# Tracing mutations in a nanobody designed against a Gloeocapsa protein

The target was a DUF4168 domain-containing protein from an unclassified Gloeocapsa.

Target sequence: MYLRRLCYLTLIASLVTYSISISAQSVDEQQINMYAQAALEIETHRQRAYQEIQTILGKTPPPIVCNQPRSYNSLPAAAEKVAISYCQTSENIVEKSGLTVTEFNQITQKISEDQELERRVQNVIIELQKP

Starting nanobody, numbered sequentially along the chain: QVQLQESGGGLVQPGGSLRLSCAASGRTGLILEMSWFRQAPGKEREFVATAYLIGGGTFYADSVQGRFTVSRDNAKNTVYLQMNSLKPEDTAVYYCAIRRLSPFVFEYYYWGQGTQVTVSS

Predicted structure:
């Protein structure tokens, strides 16, 4: 059982008493593989949901955030249903990959902040698509 | 934030060629689509071409198929548009656009500022 509430990059000059997660929470190769496989599977569902919502609205869908119902609950009922179904499907795919949703979202954020990590994930995605 | 820097536009004669490029920098995340759109004066912005990371390679509007080639350099997060056999109707501001991976958010495109392409004698 892991109890540490704080952490960070190993060389953070801060002496704050949070879990030492930043430097010790690099994304390992197995997590990269689980992330990439989930992303590949989710993208097919995302493209389908996007097209369905776009067709219902007759225009580009607004930003839809799965954990923010206000981002989609004002849509026509048919479009809202598609958004809910997509969000549920995406969560299930992530959980089947071996990651929690929290871990998946943390990796997504780390990719946006780390060009080397982004490149490694990108390369895995490319390799997974080869026959 | 995400920054998109387009370059390569200019004035060219009919039948000529231009190569556009667009580099994405900043907090880009994983870029799933890198696309080109264009807008001629008095017209709506229209799709030109896309290079995909997942599933598809490339895709083109009918009006440019066979004349334009889109490609991406994933290591540089850069997309290119090679435009050959240019026609006056290709005159437009060309916009770079990207979509990044965000599986719990329907991400919208991030857009560049555009680069002018003018095809005239």
């Amino acid at each position: 059982m892991y109890l540490r509430r704080l952490c960070y990059l190993t060389l953070i000059a801060s002496l704050v008493t949070y879990s030492i997660s930043i430097s010790a929470q690099s994304v390992d190769e197995q997590q990269i593989n689980m992330y990439a496989q989930a992303a590949l599977e989710i993208e097919t569902h995302r493209q389908r949901a996007y097209q369905e919502i776009q067709t219902i609205l007759g225009k580009t869908p607004p930003p839809i955030v799965c954990n923010q119902p206000r981002s989609y609950n004002s849509l026509p009922a048919a479009a809202e249903k598609v958004a809910i179904s997509y969000c549920q499907t995406s969560e299930n795919i992530v959980e089947k990959s071996g990651l929690t949703v929290t871990e998946f979202n943390q990796i997504t954020q780390k990719i946006s902040e780390d060009q080397e990590l982004e490149r490694r994930v990108q390369n895995v995605i490319i390799e997974l698509q080869k026959p | 934030q995400v920054q998109l820097q387009e370059s390569g536009g200019g004035l060219v004669q009919p039948g000529g060629s231009l190569r556009l490029s667009c580099a994405a920098s900043g907090r880009t995340g994983l870029i799933l689509e890198m696309s080109w759109f264009r807008q001629a004066p008095g017209k709506e912005r229209e799709f030109v071409a896309t290079a995909y990371l997942i599933g598809g390679g490339t895709f083109y509007a009918d009006s440019v198929q066979g004349r334009f080639t889109v490609s991406r350099d994933n290591a540089k997060n850069t997309v290119y548009l090679q435009m050959n056999s240019l026609k006056p109707e290709d005159t437009a501001v060309y916009y770079c656009a990207i979509r990044r991976l965000s599986p719990f958010v329907f991400e919208y495109y991030y857009w560049g500022q555009g680069t002018q392409v003018t095809v005239s004698s």

All structures here were computed, and the binding outcomes drawn from them were predictions rather than measurements.

## Trial 1: Leu30 to Ile

In the binder's CDR1 loop, Leu30 rested against target Gln122. With Ile there, computed binding stayed about level, and the starting design remained the reference, the best so far. Ile30 touched target Ile111 and Val121 instead, suggesting that a similarly sized hydrophobic residue could find comparable packing nearby.

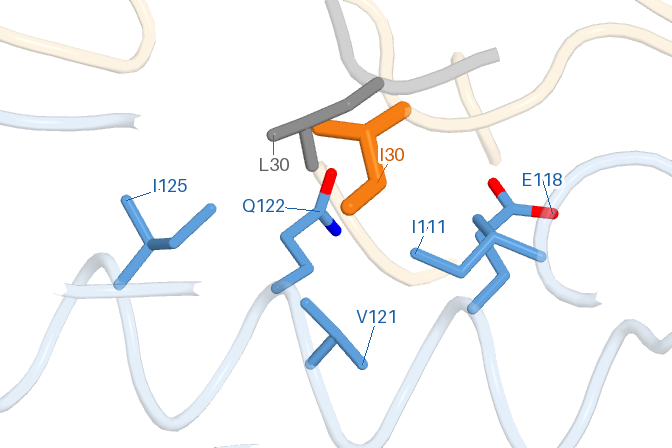
Leu30 (gray) to Ile (orange), with target Ile111, Glu118, Val121, Gln122 and Ile125 (blue). Only one of the repeated predictions is pictured each time, with dashes for its possible hydrogen bonds; a bond that most other predictions lack is treated as absent in the text.

## Trial 2: Arg99 to Asp

The binder's Arg99, in CDR3, formed a salt bridge with target Glu43 while lying against the like-charged target Arg46. Reversing its charge gave a poorer predicted binder. Asp99 paired with Arg46 but sat near Glu43, trading one repulsion for another. Binder Leu53 also lost contacts with target Ile125 and Gln129, which may have tipped the balance.

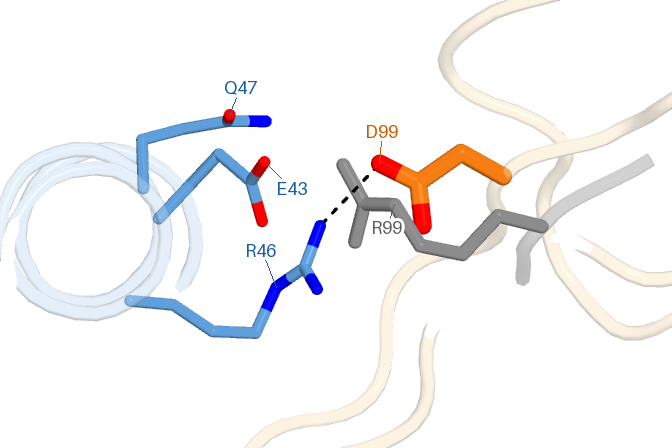
Arg99 to Asp, with target Glu43, Arg46 and Gln47.

## Trial 3: Arg100 to His

Next along CDR3, Arg100 only grazed target Ser112. The His variant was about as likely to bind, by the model, and was not adopted. His100 found no lasting partner, so probably neither side chain contributed much.

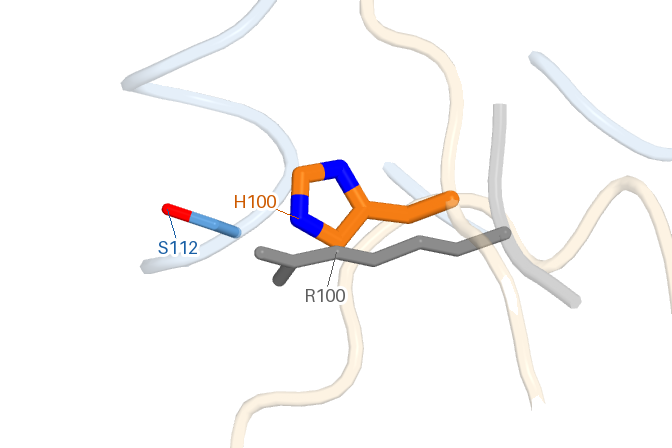
Arg100 to His, with target Ser112.

## Trial 4: Ile54 to Phe

In the binder's CDR2, Ile54 nestled against target Leu40, Glu43 and Ile125. Computed binding went down with Phe. The ring kept those partners and reached target Gln129, but neighboring binder Leu53 lost touch with Ile125. The extra bulk may have disturbed an already close fit.

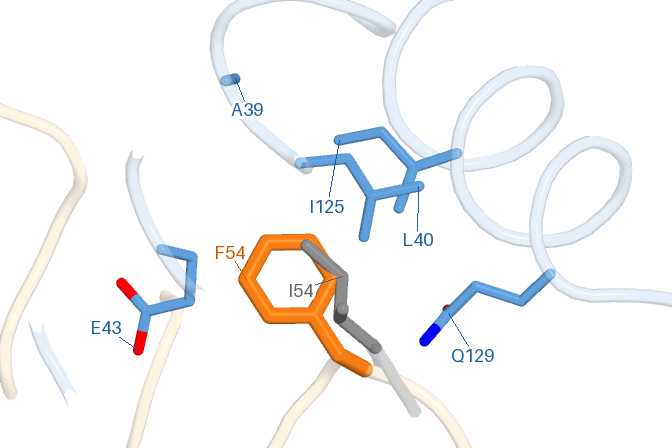
Ile54 to Phe, with target Leu40, Glu43, Ile125 and Gln129.

## Trial 5: Gly55 to Asn

Gly55, also in CDR2, made a backbone hydrogen bond to target Gln129. Mutation to Asn produced a better predicted binder, which became the reference. Asn55 kept that bond and added one to target Thr44, while binder framework residue Asn74 gained a backbone hydrogen bond to target Gln122. The short amide probably helped by reaching a polar partner that glycine could not.

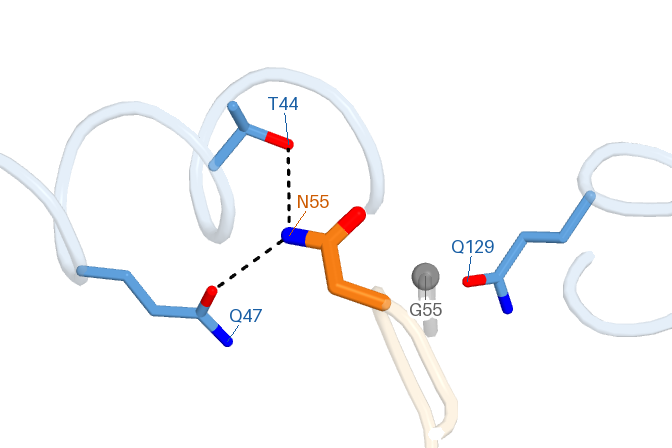
Gly55 to Asn, with target Thr44, Gln47 and Gln129.

## Trial 6: Leu30 to Asp

In the new reference, binder Leu30 lay against target Gln122 and Ile125. Asp made the design far less likely to bind, by the model. No reliable bound arrangement emerged, so its contacts could not be read. One plausible cost was stripping water from a charged group to set it against a largely hydrophobic patch.

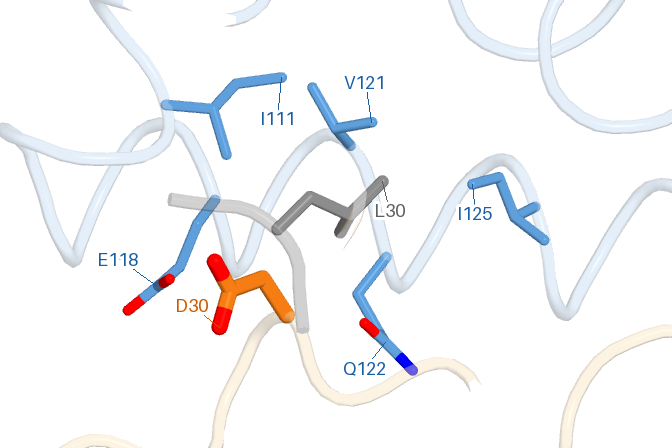
Leu30 to Asp, with target Glu118, Val121, Gln122 and Ile125.

## Trial 7: Tyr52 to Phe

The binder's Tyr52, in CDR2, brushed target Gln47, and Phe removed only its hydroxyl. Computed binding went down. Phe52 had no persistent contact, binder Glu33 lost a salt bridge to target Arg46, and binder Leu53 lost contacts with target Ile125 and Gln129, although others formed elsewhere. The hydroxyl may have helped position the loop.

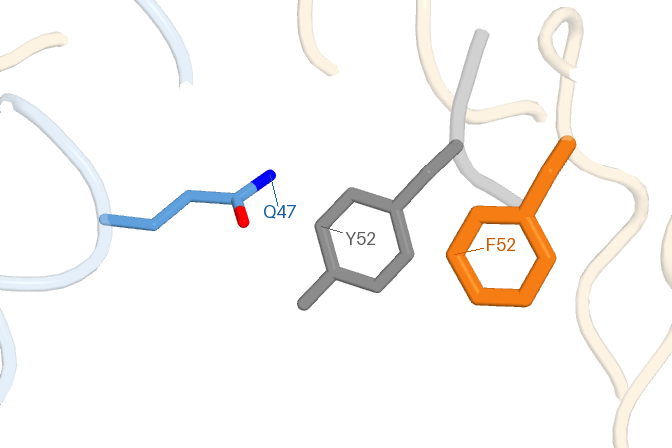
Tyr52 to Phe, with target Gln47.

## Trial 8: Glu107 to Leu

Glu107, in the binder's CDR3, had no consistent partner on the target. With Leu, computed binding went up, and this mutation joined Asn55 in the reference. Leu107 settled against target Tyr50 and Pro61 and made a main-chain hydrogen bond with target Ile64. Nearby, binder Pro103 and Phe106 gained backbone hydrogen bonds to target Ser90 and Arg46, respectively. A nonpolar side chain likely suited the tyrosine and proline rings better than a carboxylate did, and may have steadied the loop.

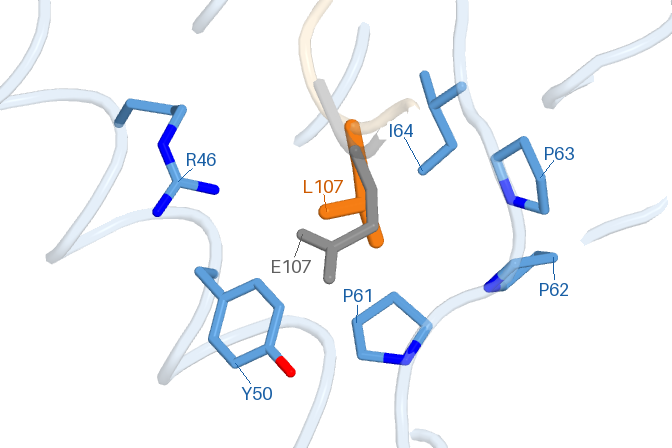
Glu107 to Leu, with target Tyr50, Pro61, Pro63 and Ile64.

## Trial 9: Tyr109 to Asn

Farther along CDR3, Tyr109 made no sustained contact with the target. The Asn variant was a far poorer predicted binder. Asn109 made none either, but binder Arg27 traded its salt bridge with target Glu113 for other contacts, and binder Leu30 and Leu53 lost some packing. Contacts at position 109 did not explain the result; perhaps the ring supported the nanobody's own loop structure.

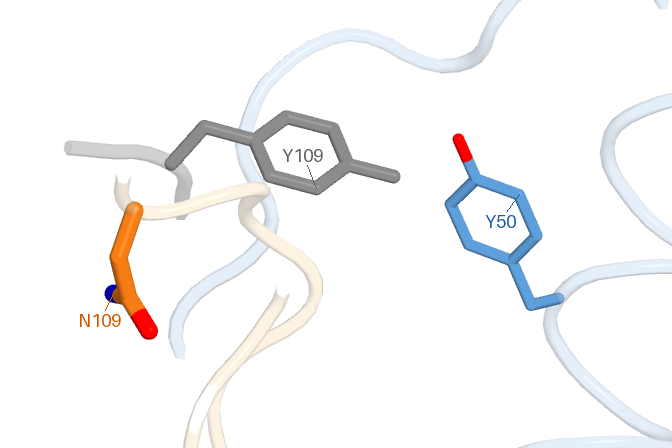
Tyr109 to Asn, with target Tyr50.

## Trial 10: Pro103 to Leu

The binder's Pro103, in CDR3, touched target Ile42, Val94 and Phe104 and made a backbone hydrogen bond to target Ser90. By the model, the Leu variant was more likely to bind, and it became the reference. Leu103 packed against target Ser90, Val94, Val101 and Phe104, while the binder's own Phe104 gave up target Val101 and gained packing against target Cys66. The longer, more flexible side chain may have filled this mostly hydrophobic site well enough to outweigh the lost hydrogen bond.

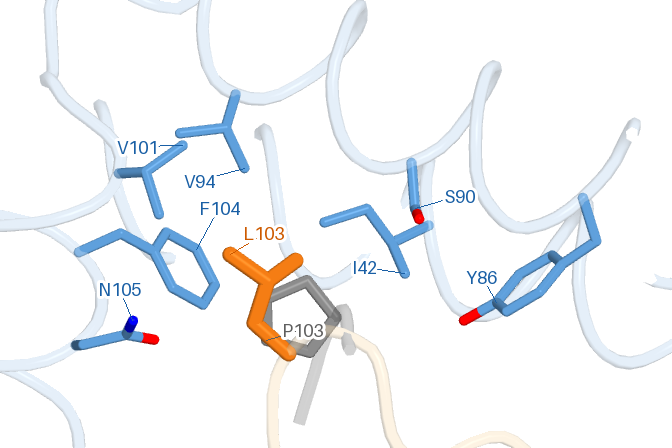
Pro103 to Leu, with target Ile42, Ser90, Val94, Val101 and Phe104.

## Trial 11: Ile54 to Leu

Binder Ile54 still met target Leu40, Glu43 and Ile125, now with a backbone hydrogen bond to target Gln47. Computed binding went down sharply with Leu, and the variant could not be placed on the target with confidence. Leu matches Ile in size but branches farther from the backbone. Together with the Phe result, this suggested that the site depended on shape as well as hydrophobicity.

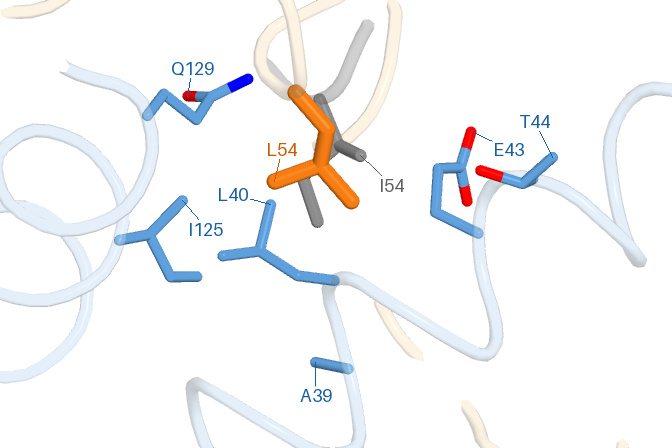
Ile54 to Leu, with target Leu40, Glu43, Thr44 and Ile125.

## Trial 12: Leu30 to Tyr

By this stage, binder Leu30 contacted Val121, Gln122 and Ile125 along a target helix. Tyr gave a much poorer predicted binder, with no dependable bound position. Since Ile had been tolerated and Asp had not, the patch seemed to prefer a medium-sized aliphatic group, and the phenol ring was probably too bulky.

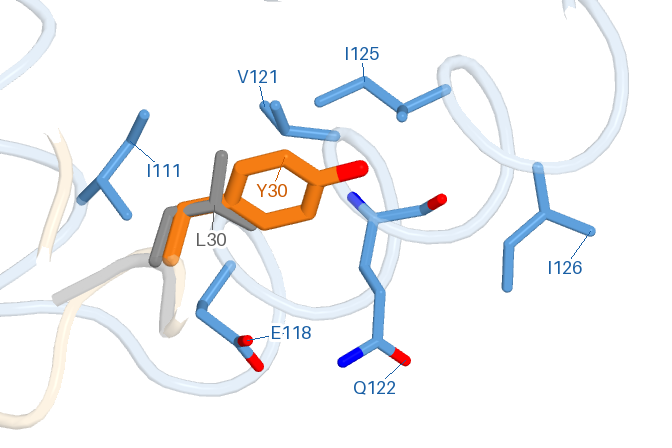
Leu30 to Tyr, overlaid on the reference pose, with target Val121, Gln122, Ile125 and Ile126.

## Trial 13: Arg27 to Phe

Arg27, in the binder's CDR1, formed a salt bridge with target Glu113. The model rated the Phe variant far less likely to bind. Phe27 found no stable partner, and in CDR3, binder Phe104 lost its main-chain hydrogen bond with target Cys66. Removing the charge pair may have loosened the interface well beyond CDR1.

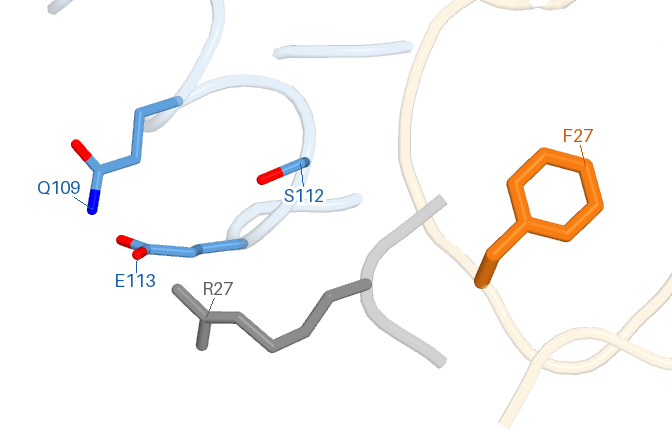
Arg27 to Phe, with target Gln109, Ser112 and Glu113.

## Trial 14: Asn55 to Leu

Binder Asn55 hydrogen-bonded to target Thr44 and, through its backbone, to target Gln129. With Leu, computed binding went down steeply, and the complex was too uncertain to assign contacts. Leu is close to Asn in size but lacks the amide, so the earlier gain over Gly probably came from hydrogen bonding more than from filling space.

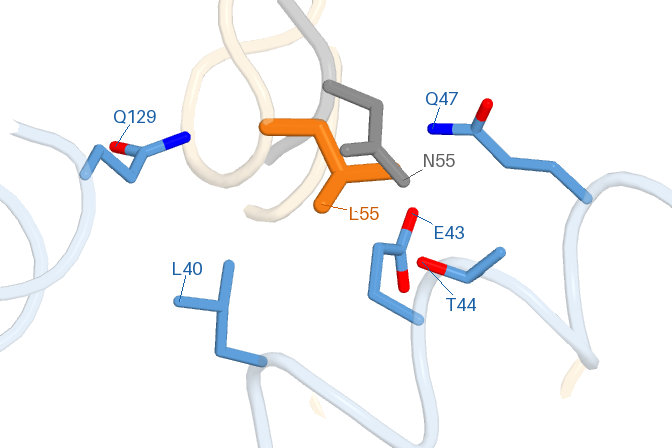
Asn55 to Leu, with target Thr44, Gln47 and Gln129.

## Trial 15: Arg27 to Tyr

This mutation replaced binder Arg27, still paired with target Glu113, with a ring bearing a hydroxyl. The result was a far poorer predicted binder. Tyr27 did not engage the target consistently, and binder Leu30 and Leu53 both came away from target Ile125. As with Phe, the missing positive charge was the likeliest cause.

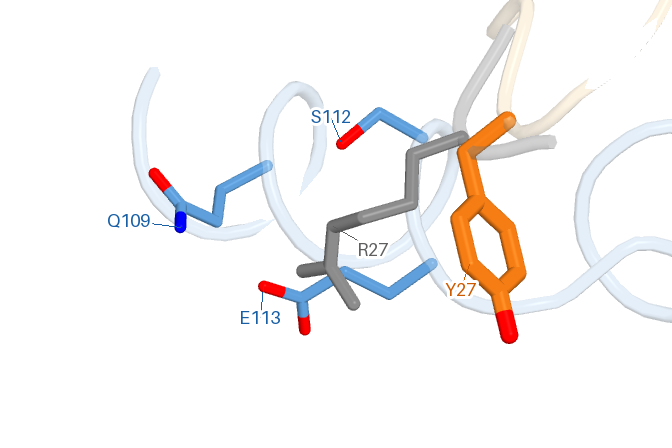
Arg27 to Tyr, with target Gln109, Ser112 and Glu113.

## What the predictions favored

The best design was the reference from trial 10, carrying Gly55 to Asn, Glu107 to Leu and Pro103 to Leu. It was a far better predicted binder than the start, with a confidently modelled interface.

Its sequence: QVQLQESGGGLVQPGGSLRLSCAASGRTGLILEMSWFRQAPGKEREFVATAYLINGGTFYADSVQGRFTVSRDNAKNTVYLQMNSLKPEDTAVYYCAIRRLSLFVFLYYYWGQGTQVTVSS

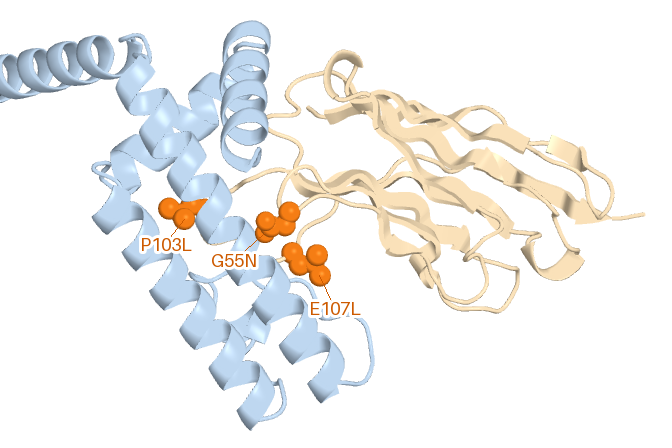
The whole final complex, with the target pale blue, the binder pale orange and the mutated side chains as orange spheres.

In CDR3, the predictions favored hydrophobic side chains: Leu103 against target Val94, Val101 and Phe104, and Leu107 against target Tyr50 and Pro61. Binder Leu101, Phe104 and Phe106 also packed against the target, the latter two pairing their backbones with target Cys66 and Ile64, but none was varied.

Around target Ile125, the model preferred closely fitting aliphatic residues, Leu or Ile at binder position 30 and Ile at 54, alongside the untested Leu53. It favored polar binder residues where they had matching target partners: Asn55 with Thr44, Arg27 with Glu113 and Arg99 with Glu43.

The changes to avoid in the binder, by these predictions, were aromatic rings at 27, 30 or 54, Asp at 30 or 99, and Leu at 54 or 55. The model also favored keeping binder Tyr52 and Tyr109, despite their making little or no contact with the target.